The target is a DNA-binding transcriptional regulator of the MerR family from Bacillales; the sequence may be one domain of it.

Target sequence: MKIGELSRRTGASIRSLRYYEAQGLIAPLRESNGYREYSPMAEDQVRTIRFYLQLGLTTEQIAGFLNCVLSRPETFCTEVLPVYESKLADIEAQIAQLKRIRDNLVDRISSFRGESEQGEGVSTRDERSERYEF

Starting nanobody, numbered straight along the chain shown: QVQLVESGGGLVQAGGSLRLSCAASRSISSLEFMGWYRQAPGKQRELVADIFFDGGTMYADSVKGRFTIARDNAKNTAYLQMNSLKPEDTAVYYCNAETDGGNPEELWGQGTQVTVSS

This is the structural model for those sequences.
């Protein structure tokens, strides 16, 4: 199939398909007069690449196990688990950082309420489900 | 709705440098890619450089080693650093992007003129 048909079948842009090819994740069957033709296998390759990209993996990481997961159940591909564990650890670190930022903002907002509580309650900007002692 | 605003074009002598900027009106992490096309008078528009969601980059062969694309997520901006400019780099440069998601939208900047004199 031509690159345009591959794009339509997979939802990947033509620019993304060229990027996957440059990274060695897909390859055309042949090049003739500047035209690329792809086997039906390329459709499965692109769908699989996009699945892992949506989990936040890079094309370099995907290249390390793509051929295995295309031919075997993922659980047999020993390179996948360390990549998942590393990505999960990165995500957990980001969540922890965002929680610290949120907690600091809650404390800063509470200081304004401590200064202004002496005659009035101010709740117009507050998230009522997260802050009740106020 | 995402908008692209370009800047940084102009006139420069051969061997000089320019940096193009393309600012998006929302987070560029929601874009599948950002990049530049260029079009010289009487020629077809050609891809110059792309930066993808995962930070990977691609370049046209004619600009490899001279041009560098990068992004700054805090400023929602992509940059094209153009070094060792040649008269054949003279063109209108267009920022281009595509949104991710179930209904992707292709976005184009207004274009900025780059002129390289001998």
């Amino acid at each position: 199939m031509k690159i345009g048909e591959l794009s339509r079948r997979t939802g990947a842009s033509i620019r993304s398909l060229r990027y996957y090819e440059a990274q060695g994740l897909i390859a055309p069957l042949r090049e003739s007069n500047g035209y690329r033709e792809y086997s039906p296998m390329a459709e499965d390759q692109v769908r699989t690449i996009r699945f892992y990209l949506q989990l936040g993996l890079t094309t370099e990481q995907i290249a390390g196990f793509l051929n295995c997961v295309l031919s075997r159940p993922e659980t047999f591909c020993t390179e996948v688990l360390p990549v998942y564990e590393s990505k999960l650890a990165d995500i957990e670190a980001q969540i922890a950082q965002l929680k610290r930022i949120r907690d600091n903002l809650v404390d800063r907002i509470s200081s304004f309420r401590g200064e202004s509580e002496q005659g009035e309650g101010v709740s117009t900007r507050d998230e009522r489900s997260e802050r009740y002692e106020f | 709705q995402v908008q692209l605003v370009e800047s940084g074009g102009g006139l420069v002598q051969a061997g000089g440098s320019l940096r193009l900027s393309c600012a998006a009106s929302r987070s560029i992490s929601s874009l599948e890619f950002m990049g530049w096309y260029r079009q010289a008078p009487g020629k077809q528009r050609e891809l110059v450089a792309d930066i993808f969601f995962d930070g990977g980059t691609m370049y046209a062969d004619s600009v490899k080693g001279r041009f560098t694309i990068a992004r700054d997520n805090a400023k929602n901006t992509a940059y094209l650093q153009m070094n060792s400019l040649k008269p054949e780099d003279t063109a209108v440069y267009y920022c281009n992007a595509e949104t991710d998601g179930g209904n992707p939208e292709e976005l184009w900047g207004q274009g900025t003129q780059v002129t390289v004199s001998s």

Both the structures and the effects on binding described here are computed by a structure prediction model, not measured, and real binding may differ.

The first round puts two edits into the second binding loop (CDR2): glutamate in place of Phe52 and asparagine in place of Asp54. In the starting design, Phe52 packs against the target's Arg15 and Tyr19. Asp54 hydrogen-bonds to the target's Tyr19 and Thr59, including the backbone of Thr59, and also packs on Tyr19 and Thr58. What happens when the ring and the acid are both replaced? Predicted binding is reduced, so the starting design remains the working design. The model finds no reliable placement for either new side chain. Glutamate lacks the aromatic face of phenylalanine and asparagine lacks the charge of aspartate, and either loss could contribute; the round doesn't separate them.

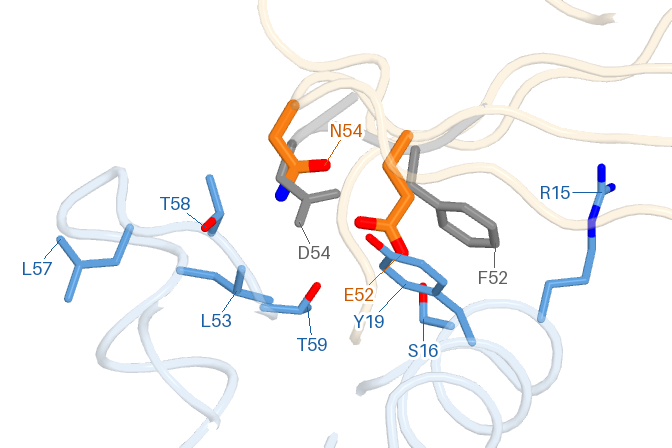
Close-up of glutamate in place of Phe52 and asparagine in place of Asp54, laid onto the earlier design's pose, with old side chains in gray, new ones in orange and target residues, including Arg15, Tyr19 and Thr59, in blue. Each close-up shows one of several predicted models, with close polar atoms joined by dashes; the discussion ignores those that don't recur across predictions.

Asp100 sits in the third loop (CDR3) and makes no lasting contact with the target. Would leucine in place of Asp100 find something to do there? This edit is expected to enhance affinity, and it is carried forward into the working design. Leu100 packs on the target's Leu53 and Gln54. Elsewhere, the binder's Glu32 gains a hydrogen bond to the target's Tyr20, and the backbone of Gly101 gains one to the target's Arg50. A likely reason is that a nonpolar side chain suits Leu53 better than a charged one.

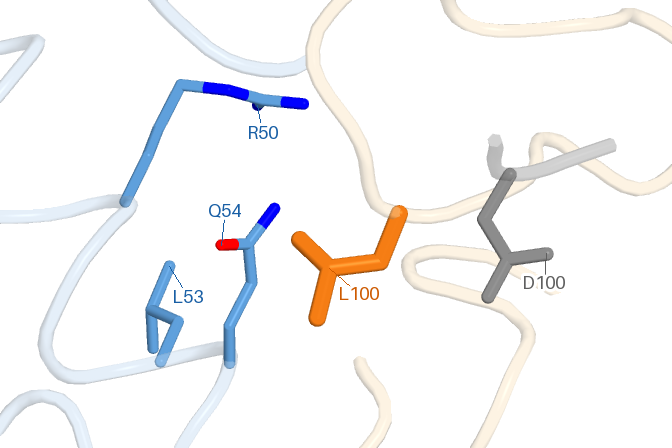
Close-up of leucine in place of Asp100, with the target's Arg50, Leu53 and Gln54.

In this working design, Phe52 packs on the target's Tyr19, Leu53 and Thr59. Isoleucine is also greasy, so can isoleucine in place of Phe52 hold the same spot? It is predicted to diminish binding greatly, and the edit is dropped. No dependable position emerges for Ile52. Since the replacement is still nonpolar, greasiness alone seems not to be enough; the flat aromatic ring, or its size, probably matters beside Tyr19.

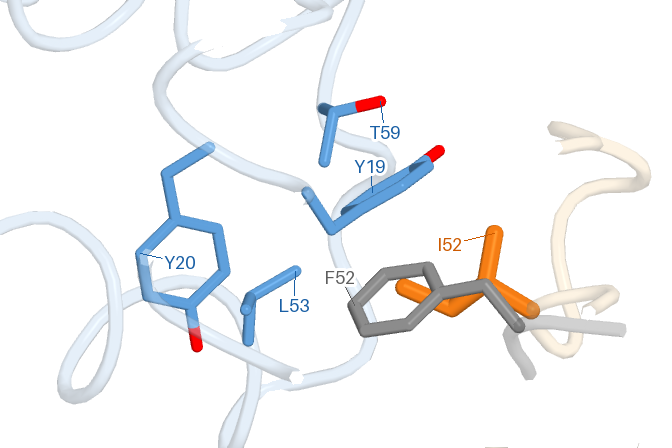
Close-up of isoleucine in place of Phe52, with the target's Tyr19, Tyr20, Leu53 and Thr59.

The next round turns to the first loop (CDR1), with serine in place of Glu32 and aspartate in place of Gly35. Glu32 forms hydrogen bonds to the target's Ser16 and Tyr20 and a salt bridge with its Arg50. Gly35 comes only just within reach of the target's Arg15. Can a small polar residue at 32 and a new acid at 35 serve as well? The predicted effect is strongly negative, and the working design stays as it is. Neither new side chain settles into a trustworthy position. Serine carries no charge to pair with Arg50, which may explain part of the loss, but Asp35 came along with it and could share the blame.

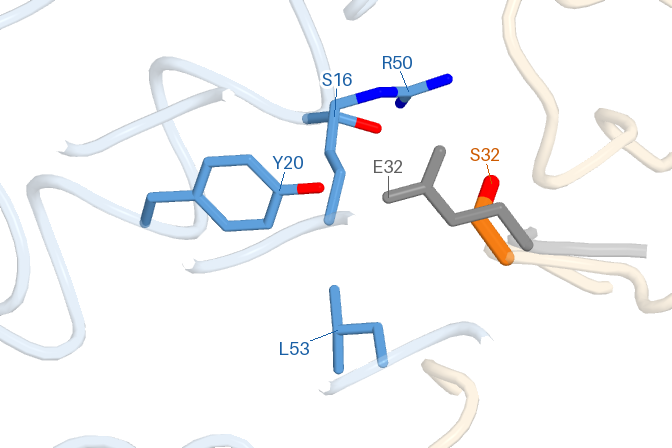
Close-up of serine in place of Glu32, with the target's Ser16, Tyr20, Arg50 and Leu53.

Phe33, also in the first loop, packs on the target's Arg15, Ser16 and Tyr19. Arg15 is positively charged, so might aspartate in place of Phe33 do better by offering it a negative partner? No: the edit is expected to reduce affinity by a wide margin, and it is not kept. Asp33 has no clear resting place in the model. The opposite charge evidently doesn't make up for the lost ring, presumably because aspartate is too small and polar to cover the same surface.

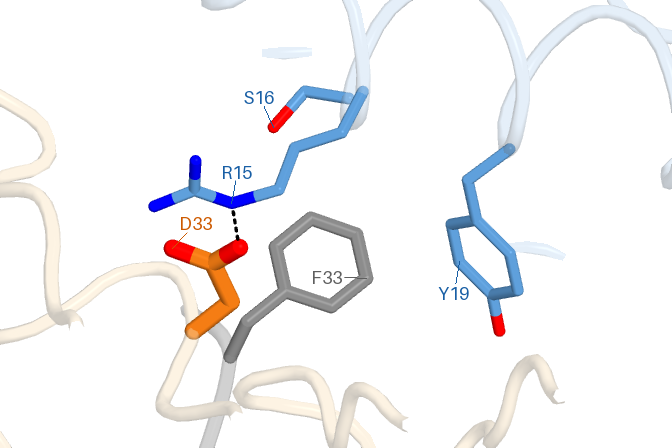
Close-up of aspartate in place of Phe33, with the target's Arg15, Ser16 and Tyr19.

Two binder residues that reach the target's Arg15 now change together: serine in place of Asp50, in the second loop, and aspartate in place of Asn96, in the third. Asp50 holds Arg15 by a salt bridge and Asn96 by a hydrogen bond. Does it matter which of the two positions carries the charge? Predicted binding is improved, and both edits join the working design. The roles are exchanged: Ser50 now hydrogen-bonds to Arg15, while Asp96 forms the salt bridge. The negative charge may simply be better placed at 96, although the pair was tried only as a pair, so neither edit can be credited alone.

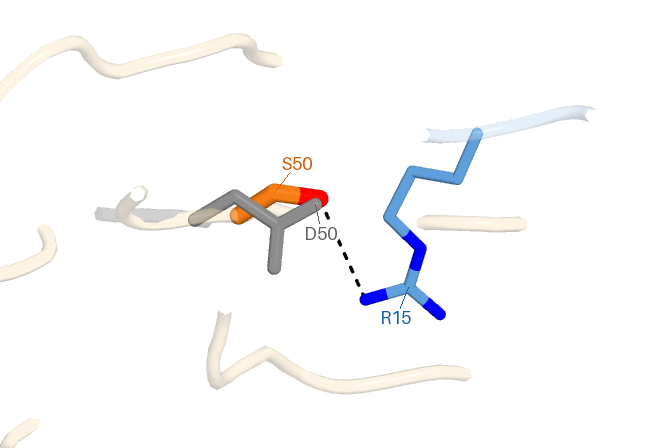
Close-up of serine in place of Asp50, with the target's Arg15.

What if the ring at 33 grows while the new charge at 96 is taken away again? This round combines tryptophan in place of Phe33, which packs on the target's Arg15, with asparagine in place of Asp96, which holds Arg15 by a salt bridge. Predicted binding is essentially unchanged, and the working design is left alone. Trp33 packs on Arg15, Ser16 and Tyr19 and hydrogen-bonds to Ser16, while Asn96 keeps a hydrogen bond to Arg15. Around them, the binder's Phe52 leaves Arg15 for Tyr20, Leu53 and Thr59, Asp54 no longer packs on Tyr19, and Met58 loses its contact with the target's Arg18. Perhaps the larger aromatic surface offsets the lost charge, but the round can't show that.

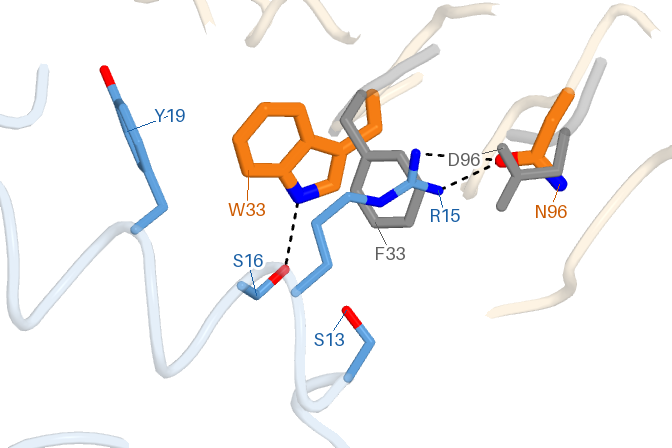
Close-up of tryptophan in place of Phe33 and asparagine in place of Asp96, with the target's Ser13, Arg15, Ser16 and Tyr19.

Phe33 packs on the target's Arg15, and Phe52 on its Arg15 and Tyr19. Could a charged pair stand in for these two rings, with aspartate in place of Phe33 and arginine in place of Phe52? The two edits together are predicted to weaken binding severely, and neither is carried forward. The model places neither side chain with any certainty. Both aromatic surfaces are gone, and Arg52 would bring a positive charge to a region already occupied by the positive Arg15, which is a plausible added cost.

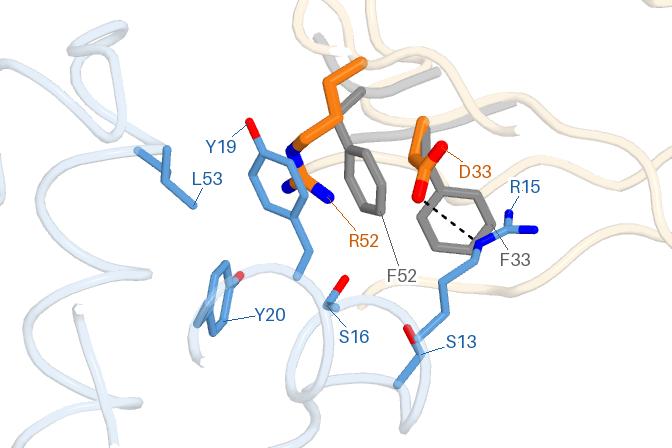
Close-up of arginine in place of Phe52 and aspartate in place of Phe33, with target residues including Arg15, Ser16, Tyr19 and Leu53.

Gly35 has no side chain and only grazes the target's Arg15. Is there room for more, in the form of asparagine in place of Gly35? This edit is expected to reduce affinity sharply, so the glycine stays. Asn35 does pack on Arg15, Phe33 spreads onto Ser16 and Tyr19, and the binder's Tyr37 gains a hydrogen bond to Arg15. In exchange, Ser50 loses its hydrogen bond to Arg15, Phe52 moves off Arg15, and Asp54 stops packing on Tyr19. The added bulk probably disturbs neighbors that were already well placed.

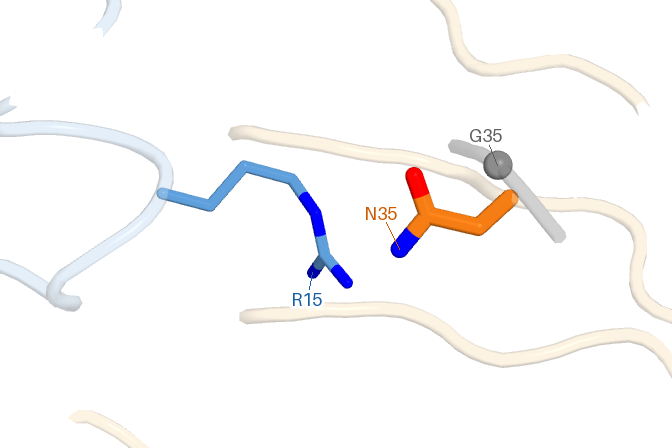
Close-up of asparagine in place of Gly35, with the target's Arg15.

The next pair is tyrosine in place of Phe33, which packs on the target's Arg15, and arginine in place of Leu100, which packs on its Leu53 and Gln54. Do a slightly more polar ring and a long charged chain serve these spots? Predicted binding is greatly reduced, and the working design keeps Phe33 and Leu100. Tyr33 still packs on Arg15, but Arg100 finds no stable partner. The backbone of Gly101 loses its hydrogen bond to Arg50, and Asp54 its packing on Tyr19. A charged side chain is a poor match for Leu53, which makes Arg100 the likelier culprit, though the round doesn't test it alone.

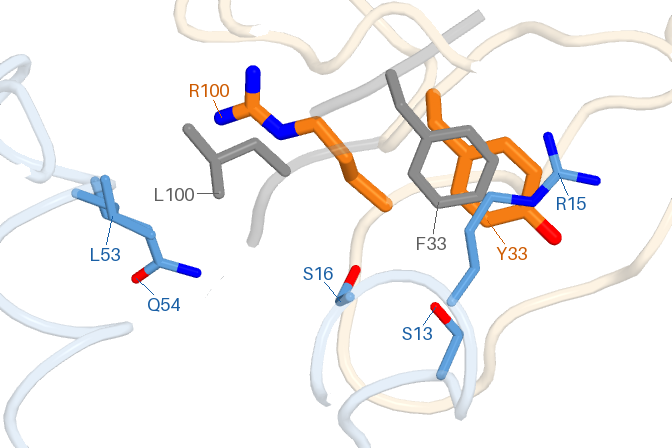
Close-up of tyrosine in place of Phe33 and arginine in place of Leu100, with target residues including Arg15, Ser16, Leu53 and Gln54.

Now consider isoleucine in place of the binder's Phe53, which packs on the target's Leu53, together with serine in place of Gly101, whose backbone hydrogen-bonds to the target's Arg50. Does trimming a ring at 53 cost as much as it did at 52? It doesn't: the pair is predicted to boost binding, and both edits enter the working design. Ile53 only skims the target's Leu53, while the backbone of Ser101 keeps its bond to Arg50. The binder's Pro104 now packs on the target's Gly11. These contacts don't clearly account for the gain, and the two edits can't be told apart.

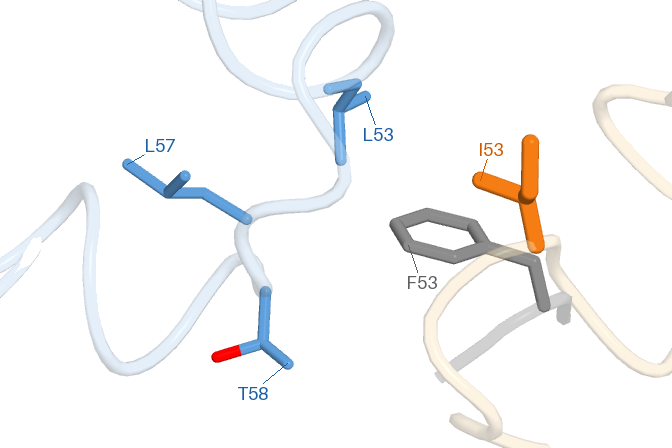
Close-up of isoleucine in place of the binder's Phe53, with the target's Leu53, Leu57 and Thr58.

Leu31, in the first loop, and Glu105, in the third, both lack a steady contact with the target. What should one expect from phenylalanine in place of Leu31 and isoleucine in place of Glu105? The predicted effect is close to nil, and neither edit is adopted. Both new side chains also remain without a steady contact. Nearby, the backbone of Leu100 gains a hydrogen bond to Arg50 while Pro104 loses Gly11. Side chains that don't meet the target probably have little direct influence on binding.

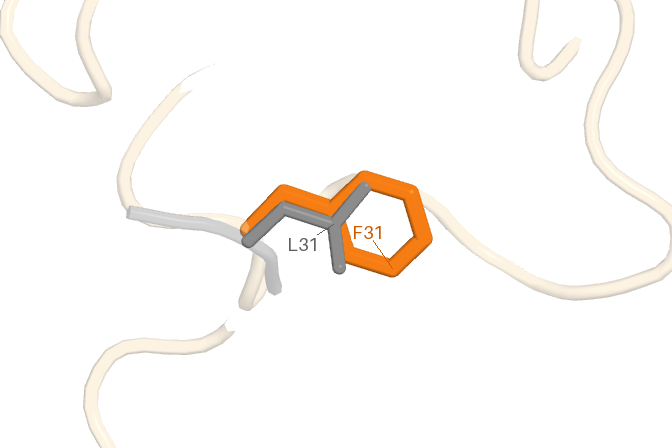
Close-up of phenylalanine in place of Leu31, with no target residue close enough to be drawn.

Asp54 hydrogen-bonds to the target's Tyr19 and Thr59, reaches the backbone of Thr59, and packs on Tyr19, Thr58 and Thr59. Aromatic residues do well elsewhere in this interface, so would tyrosine in place of Asp54 add grip? The edit is expected to reduce affinity heavily, and Asp54 is retained. Tyr54 packs on the target's Leu53, Gly56, Leu57 and Thr58 and hydrogen-bonds to the backbone of Leu53. Phe33 gains Ser16 and Tyr19, and Phe52 trades Arg15 for Leu53. The new contacts are numerous, but they probably don't repay the lost polar links to Tyr19 and Thr59.

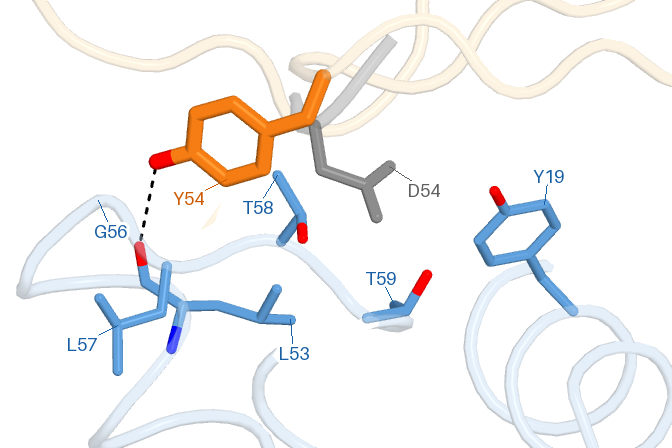
Close-up of tyrosine in place of Asp54, with target residues including Tyr19, Leu53, Leu57 and Thr59.

Asp96 makes a salt bridge with the target's Arg15. How much rests on it, if isoleucine in place of Asp96 removes the charge altogether? A great deal, it seems: predicted binding is far lower, and the edit is set aside. Ile96 hardly meets Arg15, and Ser50 loses its hydrogen bond there. The binder's Glu98 and Glu106 both form salt bridges with Arg15 instead, yet they don't appear to compensate. A nonpolar side chain has nothing to offer a positive charge.

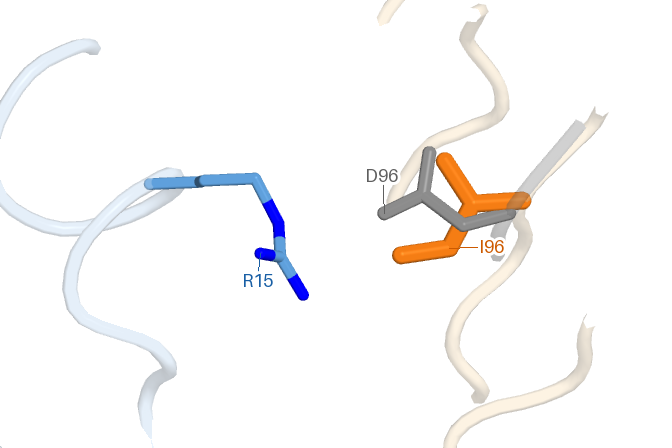
Close-up of isoleucine in place of Asp96, with the target's Arg15.

Next come arginine in place of Phe33, which packs on the target's Arg15, and tyrosine in place of Gly56, which only brushes its Tyr19. Can a new ring at 56 make up for a positive charge at 33? The combination is predicted to diminish binding severely, and the working design is unchanged. Tyr56 does pack on the target's Tyr19 and Ala22, Glu32 packs on Tyr20, and Glu98 and Glu106 pair with Arg15. But Ser50 loses its bond to Arg15, and Asp54 loses both its packing on Thr58 and its bond to the backbone of Thr59. Arg33 lies against Arg15, and this meeting of like charges is a probable source of trouble.

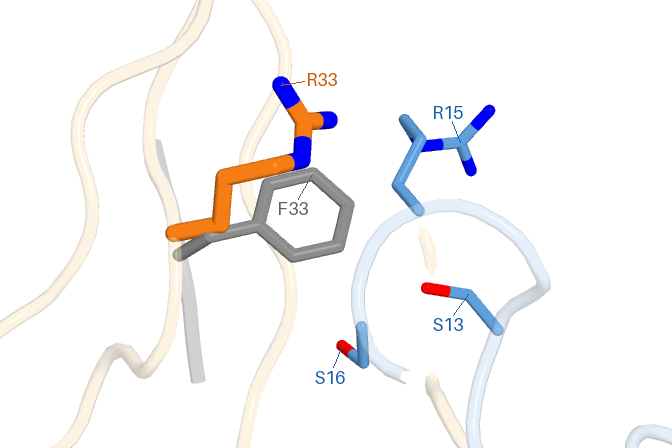
Close-up of arginine in place of Phe33, with the target's Ser13, Arg15 and Ser16.

Back at Asp54, with its bonds to the target's Tyr19 and Thr59, a gentler question remains. Is the acid all that counts, so that glutamate in place of Asp54 would do? Not quite: predicted binding is reduced, though less than with tyrosine, and aspartate stays. Glu54 keeps the hydrogen bonds to Tyr19 and Thr59 and all of the packing, but no longer bonds to the backbone of Thr59. The charge is the same, so the longer side chain is the likely reason for the poorer fit.

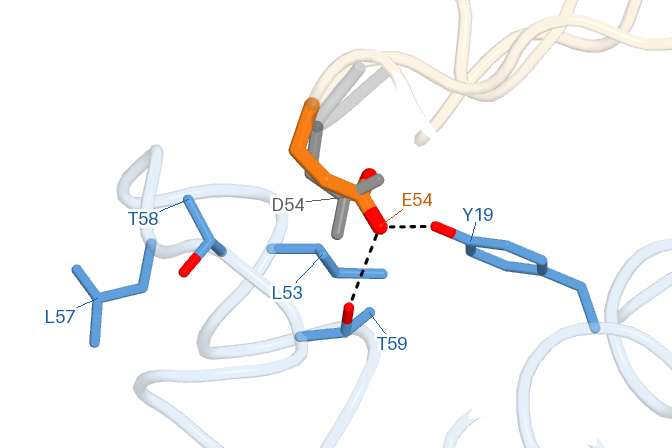
Close-up of glutamate in place of Asp54, with target residues including Tyr19, Leu53, Thr58 and Thr59.

And tryptophan in place of Asp54, giving up those same bonds for the largest ring available? Its predicted effect is strongly negative, and it is not carried forward. Trp54 packs on the target's Leu53, Gly56, Leu57 and Thr58 and hydrogen-bonds to the backbone of Leu57. As with tyrosine, broad new packing seems unable to replace the polar links to Tyr19 and Thr59.

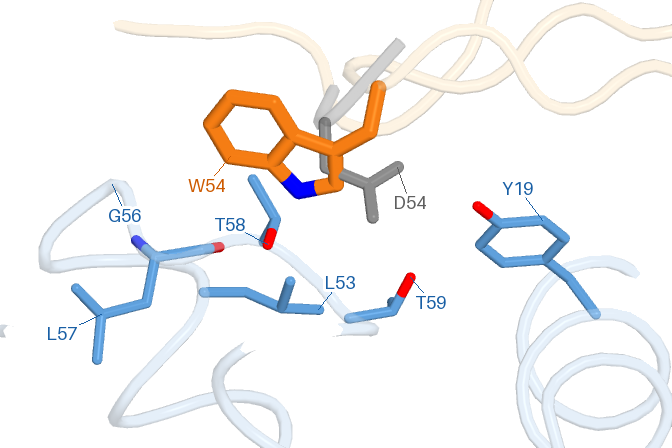
Close-up of tryptophan in place of Asp54, with target residues including Tyr19, Leu53, Leu57 and Thr59.

The working design at this point is the best of the run. It carries Ser50, Ile53, Asp96, Leu100 and Ser101, and its predicted binding is far better than that of the starting nanobody.

Final design: QVQLVESGGGLVQAGGSLRLSCAASRSISSLEFMGWYRQAPGKQRELVASIFIDGGTMYADSVKGRFTIARDNAKNTAYLQMNSLKPEDTAVYYCDAETLSGNPEELWGQGTQVTVSS

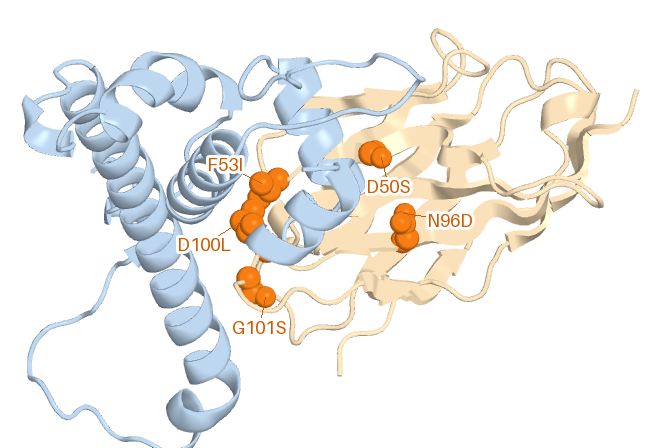
The whole final complex, with the target in pale blue, the binder in pale orange and the side chains that differ from the start shown as orange spheres.

What does this target want from a binder? Above all, the predictions favor a good answer to its Arg15. That means an aromatic ring at 33, where aspartate and arginine both fare badly and tryptophan roughly holds level when paired with Asn96. It also means an acid at 96, where isoleucine fails; moving the charge there from 50 helped, but only as a joint change. Position 35 is best left as glycine, since asparagine costs a lot.

Beside Tyr19, position 52 calls for phenylalanine: isoleucine fails alone, and glutamate and arginine fail in company. Position 54 calls for aspartate in particular, because glutamate is worse and large rings are much worse. Glu32 looks valuable for Ser16, Tyr20 and Arg50, though its replacement was tested only alongside a change at 35. Near Leu53 and Gln54, leucine at 100 is favored over aspartate, and arginine there did poorly in a pair. Isoleucine at 53 with serine at 101 helps for reasons the contacts leave open.

The things to avoid are positive charge facing Arg15, the loss of either ring, and extra bulk where the fit is already close. New contacts are no guarantee of a gain if they displace the polar links already in place.